# Tuning a minibinder against a flavin oxidoreductase

The target is an NAD(P)H-flavin oxidoreductase with an FMN-binding domain, from an unclassified Bradyrhizobium.

Target sequence: MSVITVGRGDEITGMTVSSLSSLSVDPPSVIVSLNRNASSWPILQRERVFGANLLAADQIDVAERFAGKGGLKGAERFAGAEWRRHVTGVPLLAGALAALDCEVEEIIERHSHGIVIGRVVHVEVAPQAAALAYWHGGYVPVDREDDLARLAALSVPDPRLPPKR

Starting binder: SKAMRKARLQASRQEVKIVLLAALFADNQGDKETLQRIKSVMGAMLAAYFGDPSLYKEIMKQSDVKEIEKIINELFDEEEAEIDS

The predicted pose of the binder on its target:
Amino acid sequence: MSVITVGRGDEITGMTVSSLSSLSVDPPSVIVSLNRNASSWPILQRERVFGANLLAADQIDVAERFAGKGGLKGAERFAGAEWRRHVTGVPLLAGALAALDCEVEEIIERHSHGIVIGRVVHVEVAPQAAALAYWHGGYVPVDREDDLARLAALSVPDPRLPPKR
Amino acid sequence: SKAMRKARLQASRQEVKIVLLAALFADNQGDKETLQRIKSVMGAMLAAYFGDPSLYKEIMKQSDVKEIEKIINELFDEEEAEIDS
């Protein structure tokens, strides 16, 4: 589950999507299908930049807000999470598994949707400790006591570790 | 069912490929610190999805992102073949 974010100034919004995919590695690029009736669409077309934010497991509330839960619109959707701006100026989600800053390379309009190809120009990623906690609520390497001690030293949820040796 | 298992496999594969794309970008920039953090994310994702903590250590050992890509493709290709058999 991902959130596409658009806008570089005060007029920001975004939308939850399931269509984000890797397109090419050289140059690094993504592809996403967006509904042209969404409020994000005219901003994307004008600014030709976007954020692609791959959500962590504990960010389901972000996914819900950007799907319009509670009737939230535009900048209201950004409340309750931390956002940072980098190369394009589009808000990128702090703590996402990956947050990609993208420049639009091509848009192909078809029926109710637009296919958007974006070139990656900056990345942000979750901290190591958060990534381990997010992806798995229970498994860590079982052969290393130093891995268990390292996880215990981090302020993470109790992930139900595998049995000790 | 086979169809549900393949759908989950492909969804997880796509998420890992997005994180791999971030790794390739960081590698192209020579940003070693960011690349190490991305490798940690990929390693955690693979370990969790396959239920195999040793995959975290295997990913963190790799200095070459092309080797990481190869490992990811082999893991998902083998799992898909297992579902089909």

Every structure and binding outcome here is a computed prediction, not a measurement.

## 1. Binder positions 21 and 48

With the starting binder as the reference, is the effect on affinity of mutating leucine 21 to histidine and alanine 48 to methionine positive, negative, or null?

Result: Strongly negative, as predicted, so the reference stays. Binder Leu21 rests against target Ser22, Val25, Pro28 and Ser29. In a shifted pose, histidine hydrogen-bonds to the target's Ser24 backbone but leaves Pro28 and Ser29, perhaps a poor trade for nonpolar packing. Binder residue 48 meets target Trp135 either way.

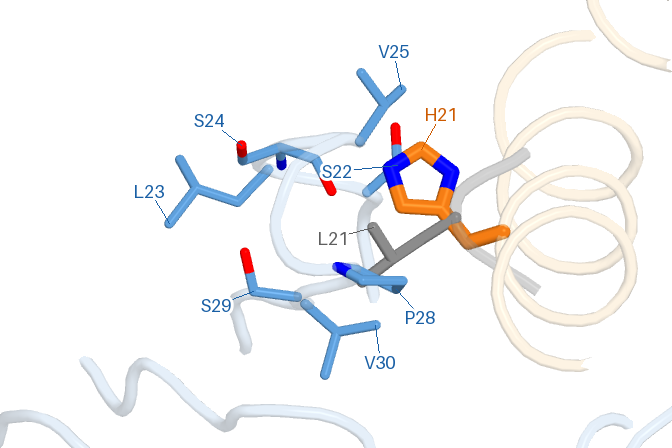
Binder leucine 21 (gray) to histidine (orange), with target residues including Ser24, Val25 and Pro28 (blue). Each close-up shows one of several predicted models, with close polar atoms joined by dashes; the text counts only contacts that most of the models share.

## 2. Binder positions 25 and 57

Would phenylalanine 25 to aspartate and lysine 57 to phenylalanine tighten or loosen the grip on the target?

Result: Loosen it greatly, the prediction says. Binder Phe25 lies against target Pro28 and the strand from Val120 to Val123, a largely nonpolar patch that probably disfavors a charge. Binder Lys57 has no lasting contact. The variant cannot be placed reliably, so its contacts are unknown.

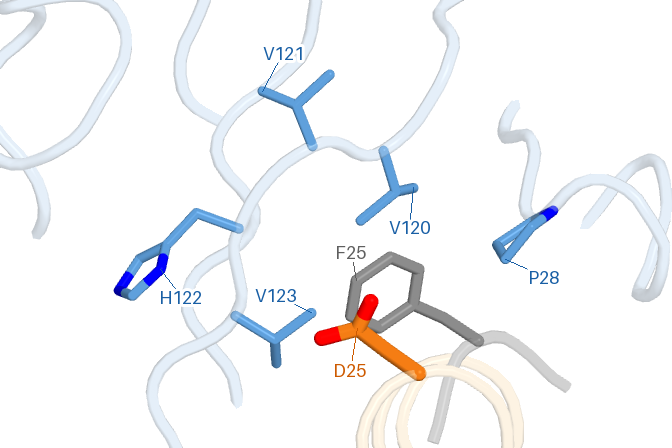
Binder phenylalanine 25 to aspartate, with target Pro28 and Val120 through Val123.

## 3. Binder positions 45 and 49

With methionine 45 to phenylalanine and tyrosine 49 to tryptophan, would you call the binder stronger or weaker?

Result: Much weaker, as modelled. Binder Met45 contacts target Leu97 and Trp135. The pose moves, and Phe45 keeps Trp135 but loses a backbone hydrogen bond to it, along with the Leu97 contact. A rigid ring may fit less well than a flexible chain. Binder Trp49 finds no stable partner.

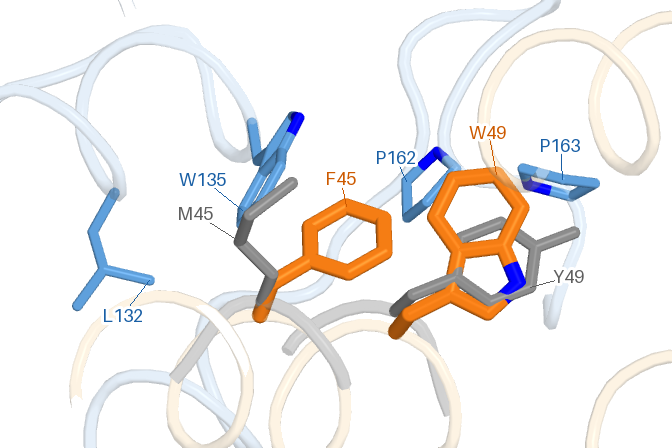
Binder methionine 45 to phenylalanine and tyrosine 49 to tryptophan near target Leu132 and Trp135, with the old binder overlaid on the new pose.

## 4. Binder positions 17 and 21

Do lysine 17 to phenylalanine and leucine 21 to valine affect affinity positively, negatively, or not at all?

Result: Positively, by prediction, and this variant becomes the reference. Binder Val21 keeps target Ser22, Val25 and Pro28, while binder Phe17 grazes Ser22 and Val25. The binder resettles, bringing its Arg8, Leu20 and Leu24 against target Arg160, Val25 and Asp26, respectively. More nonpolar cover around Val25 may help, though neither mutation is tested alone.

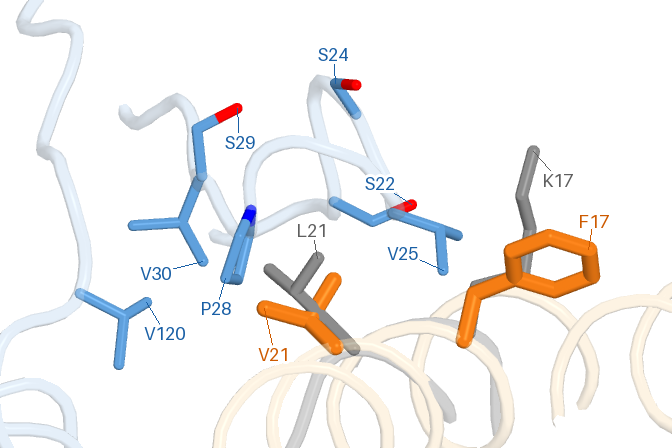
Binder lysine 17 to phenylalanine and leucine 21 to valine, with target Ser22, Val25 and Pro28.

## 5. Binder positions 8 and 37

Would arginine 8 to lysine and arginine 37 to leucine tighten or loosen the grip?

Result: Neither, likely; predicted binding is similar and the reference stands. Binder Lys8 loses target Arg160, while binder Leu37 settles on target Pro127. As the pose shifts, the binder's second helix gains target Ala129, Ala130 and Tyr134 but gives up Ala131. These changes may cancel.

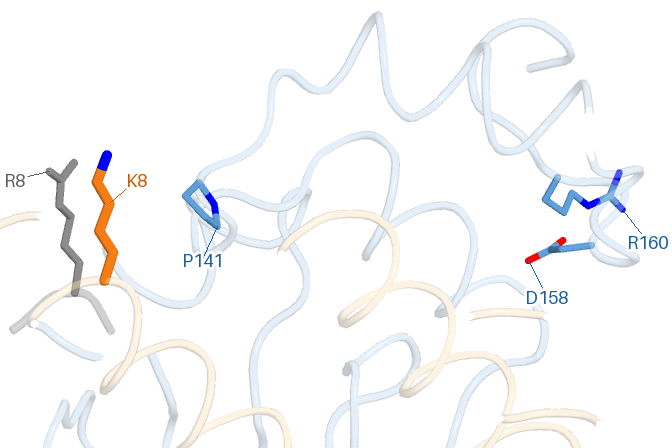
Binder arginine 8 to lysine, with target Asp158 and Arg160.

## 6. Binder positions 8 and 56

Would arginine 8 to tryptophan and tyrosine 56 to histidine make a stronger or weaker binder?

Result: Neither; it is predicted to be comparable and is not kept. Binder Trp8 trades target Arg160 for a brush with Pro157. Binder His56 gains target Trp135, possibly offsetting that trade and binder Leu24's loss of target Asp26.

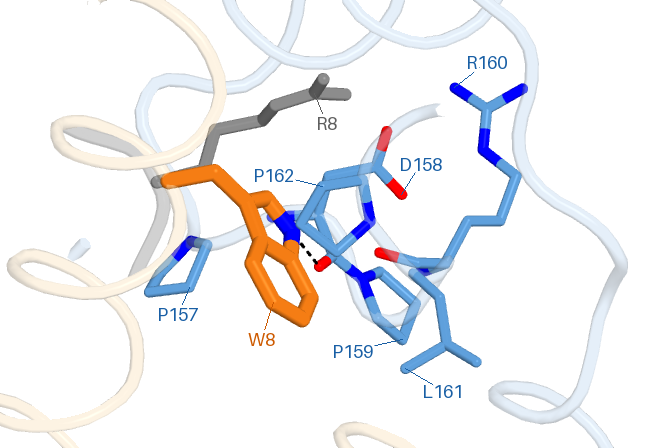
Binder arginine 8 to tryptophan near target Pro157 and Arg160, with the old binder overlaid on the new pose.

## 7. Binder positions 45 and 69

Is the effect of methionine 45 to tryptophan and glutamate 69 to phenylalanine positive, negative, or null?

Result: Negative, with a large predicted loss of affinity. Again a ring at binder position 45 keeps target Trp135 but loses Leu97. In the altered pose, binder Phe69 reaches target Val25 and binder Lys66 forms a salt bridge with target Asp26, while binder Leu20 and Leu24 lose those respective partners. The new contacts apparently cannot compensate.

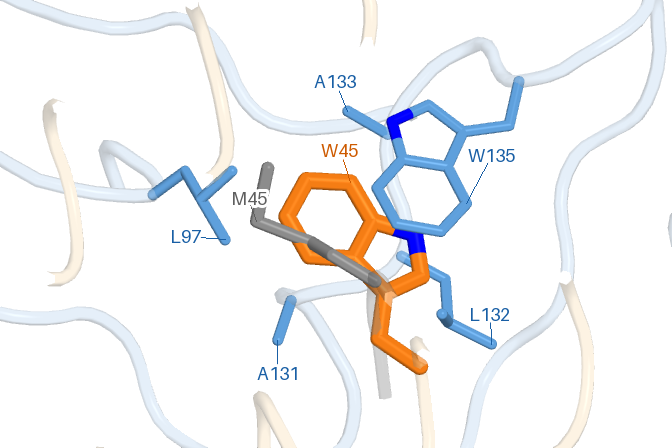
Binder methionine 45 to tryptophan, with target Leu97 and Trp135.

## 8. Binder positions 18 and 48

Would isoleucine 18 to glutamate and alanine 48 to valine tighten or loosen the hold?

Result: Loosen it sharply, as computed. Binder Ile18 nestles against target Leu20, Ser21 and Leu54. Glutamate keeps only Leu20 of these and hydrogen-bonds to target Ser2; placing a charge beside leucines is probably costly. Binder Val48 only skims target Tyr139.

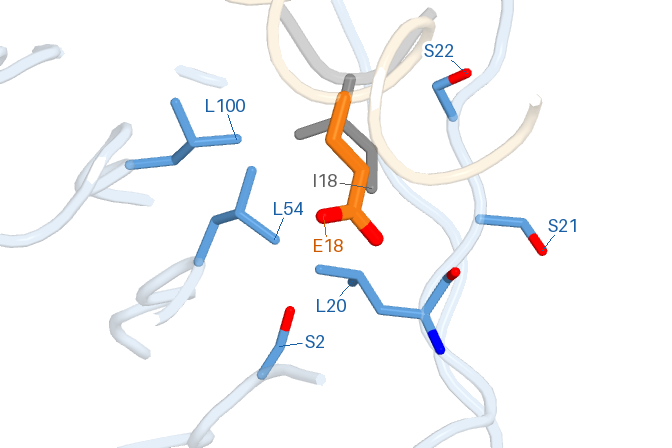
Binder isoleucine 18 to glutamate, with target Ser2, Leu20 and Leu54.

## 9. Binder positions 18 and 25

After isoleucine 18 to valine and phenylalanine 25 to serine, is the binder stronger or weaker?

Result: Far weaker, by prediction. Binder Val18 retains isoleucine's partners, but binder Ser25 no longer reaches target Val121, His122 or Val123. The missing ring is a plausible cause, although the mutations come together and the shifted binder also sheds contacts with target Arg160 and Asp26.

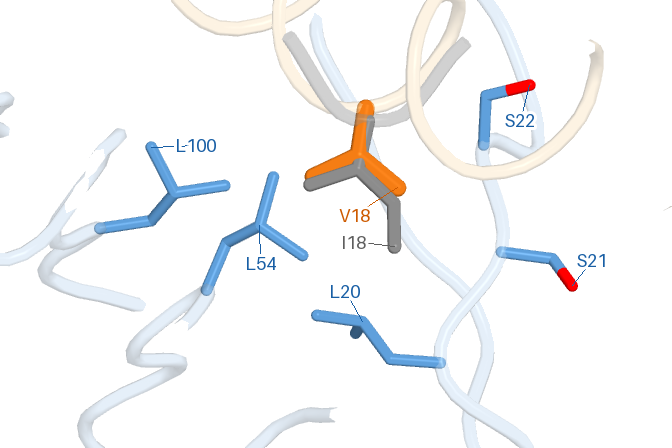
Binder isoleucine 18 to valine, with target Leu20, Ser21 and Leu54.

## 10. Binder positions 24 and 37

Is the effect of leucine 24 to glutamine and arginine 37 to glutamate positive, negative, or null?

Result: Positive for predicted affinity, making this the new reference. Binder Gln24 keeps target Val25, Asp26 and Pro28, and its amide may suit the aspartate better than leucine does. Binder Glu37 rests on target Pro127, which arginine only grazed. The pose also moves, parting binder Arg8 from target Arg160, and neither mutation can be credited alone.

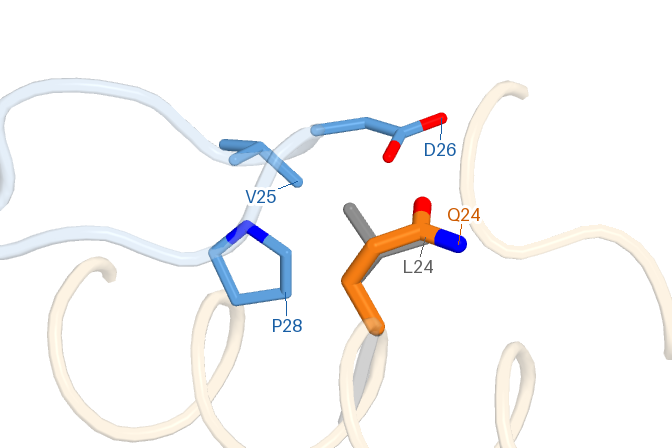
Binder leucine 24 to glutamine, with target Val25, Asp26 and Pro28.

## 11. Binder positions 49 and 82

Would tyrosine 49 to phenylalanine and glutamate 82 to lysine tighten or loosen the grip?

Result: Likely neither, as modelled, so the reference holds. Neither original residue engages the target consistently. After a shift, binder Phe49 makes a backbone hydrogen bond to target Arg144 with no evident benefit, and binder Lys82 stays unengaged.

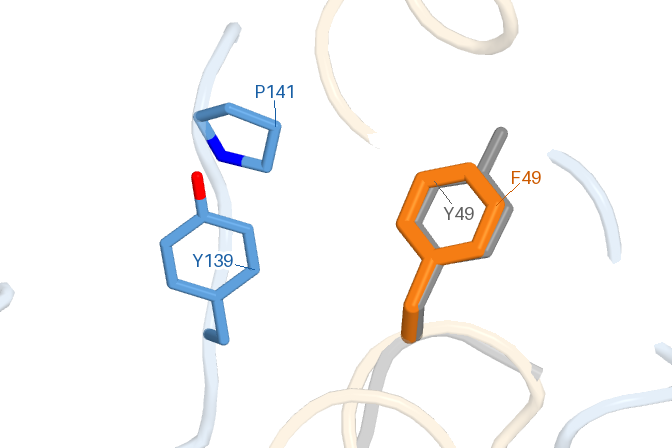
Binder tyrosine 49 to phenylalanine near target Tyr139 and Pro141, with the old binder overlaid on the new pose.

## 12. Binder positions 37 and 47

Would glutamate 37 to glutamine and alanine 47 to isoleucine give a stronger or weaker binder?

Result: Neither; expected binding is comparable, and the reference remains. Binder Gln37 slips from target Pro127 to a faint contact with Val125, suggesting that the negative charge is dispensable. Binder residue 47 lacks a lasting contact in either form.

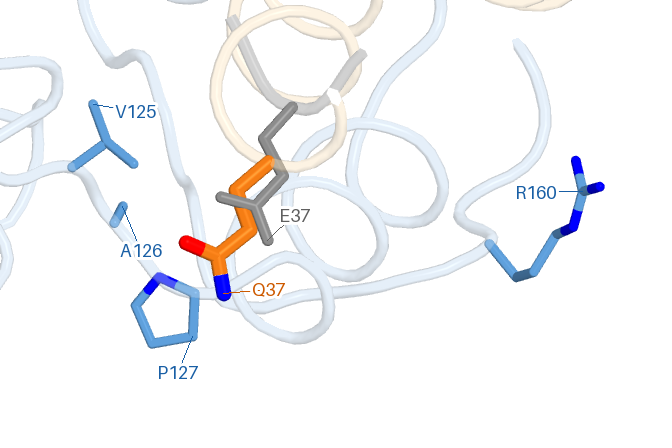
Binder glutamate 37 to glutamine, with target Val125 and Pro127.

## 13. Binder positions 18 and 35

Is the effect of isoleucine 18 to tryptophan and leucine 35 to tyrosine positive, negative, or null?

Result: Strongly negative for computed affinity. Binder Trp18 loses target Ser21 but adds Ser22, Asn53, Ala98 and Leu100, while binder residue 35 stays off the interface. Wider contact need not mean better fit: the pose changes, perhaps because the ring is too bulky.

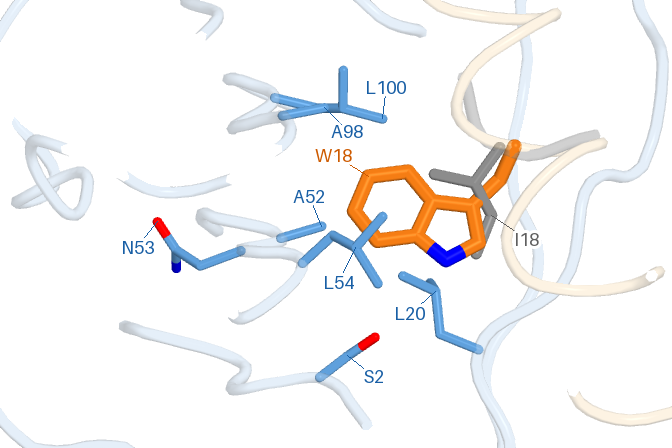
Binder isoleucine 18 to tryptophan, with target Leu20, Leu54 and Leu100.

## 14. Binder positions 34 and 37

Would threonine 34 to valine and glutamate 37 to lysine tighten or loosen the hold?

Result: Probably neither, by prediction, and the reference is unchanged. Binder residue 34 brushes target Val123 either way. Binder Lys37 leaves target Pro127 and skims Val125, so even charge reversal seems tolerated here.

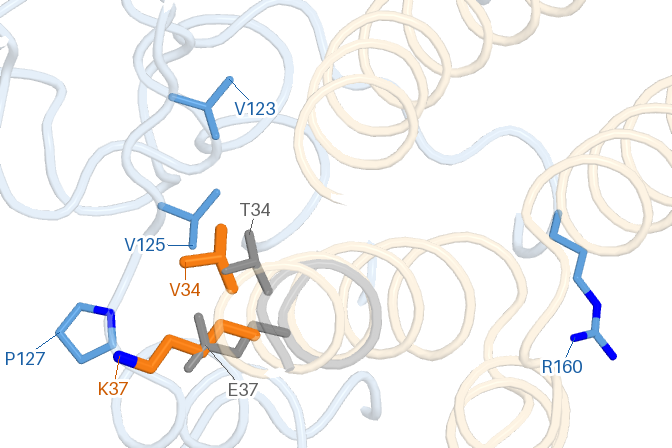
Binder threonine 34 to valine and glutamate 37 to lysine, with target Val123, Val125 and Pro127.

## 15. Binder positions 14 and 38

With glutamine 14 to valine and isoleucine 38 to alanine, would you call the binder stronger or weaker?

Result: Stronger, as modelled, and it becomes the reference. Binder Gln14 hydrogen-bonds to target Ser21 and the backbone of Ser18 and Leu20, whereas valine simply leans on Ser21. Binder Ala38 keeps only a trace of isoleucine's contact with target Val125. These losses do not explain the gain; smaller side chains may let the binder settle better.

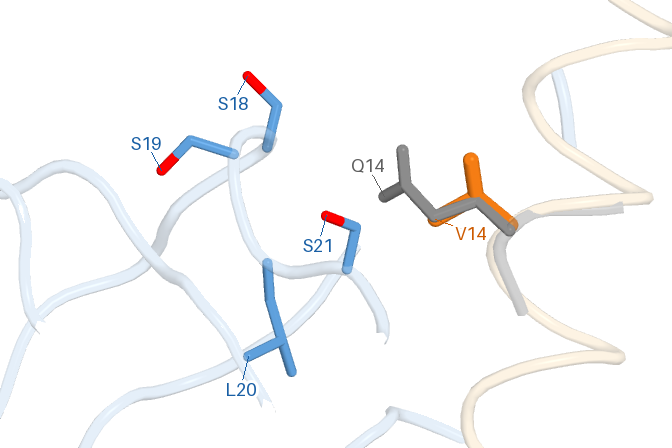
Binder glutamine 14 to valine, with target Ser18 through Ser21.

## What the target wants

The best design combines variants 4, 10 and 15 and is predicted to bind far better than the start, with a confidently modelled interface.

Final binder: SKAMRKARLQASRVEVFIVLVAAQFADNQGDKETLQEAKSVMGAMLAAYFGDPSLYKEIMKQSDVKEIEKIINELFDEEEAEIDS

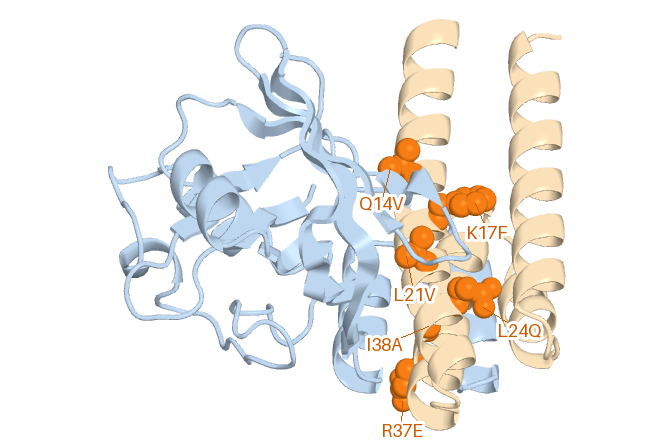
The final complex, with the target pale blue, the binder pale orange and side chains that differ from the start as orange spheres.

Because mutations come in pairs, preferences at single positions are inferences. The predictions favor a nonpolar core on the binder's first two helices: a medium branched side chain at 18 against target Leu20 and Leu54, phenylalanine at 25 against target Pro28 and Val120 through Val123, and flexible methionine at 45, joining binder Val41 on target Leu97.

Along the target stretch from Ser21 to Pro28, they favor compact binder valines at 14 and 21, phenylalanine at 17, and polar glutamine at 24 beside target Asp26. Binder positions 8 and 37 appear tolerant, and alanine suffices at 38.

The binder changes to avoid are a negative charge or great bulk at 18, histidine at 21, small polar or acidic residues at 25, and aromatic rings at 45.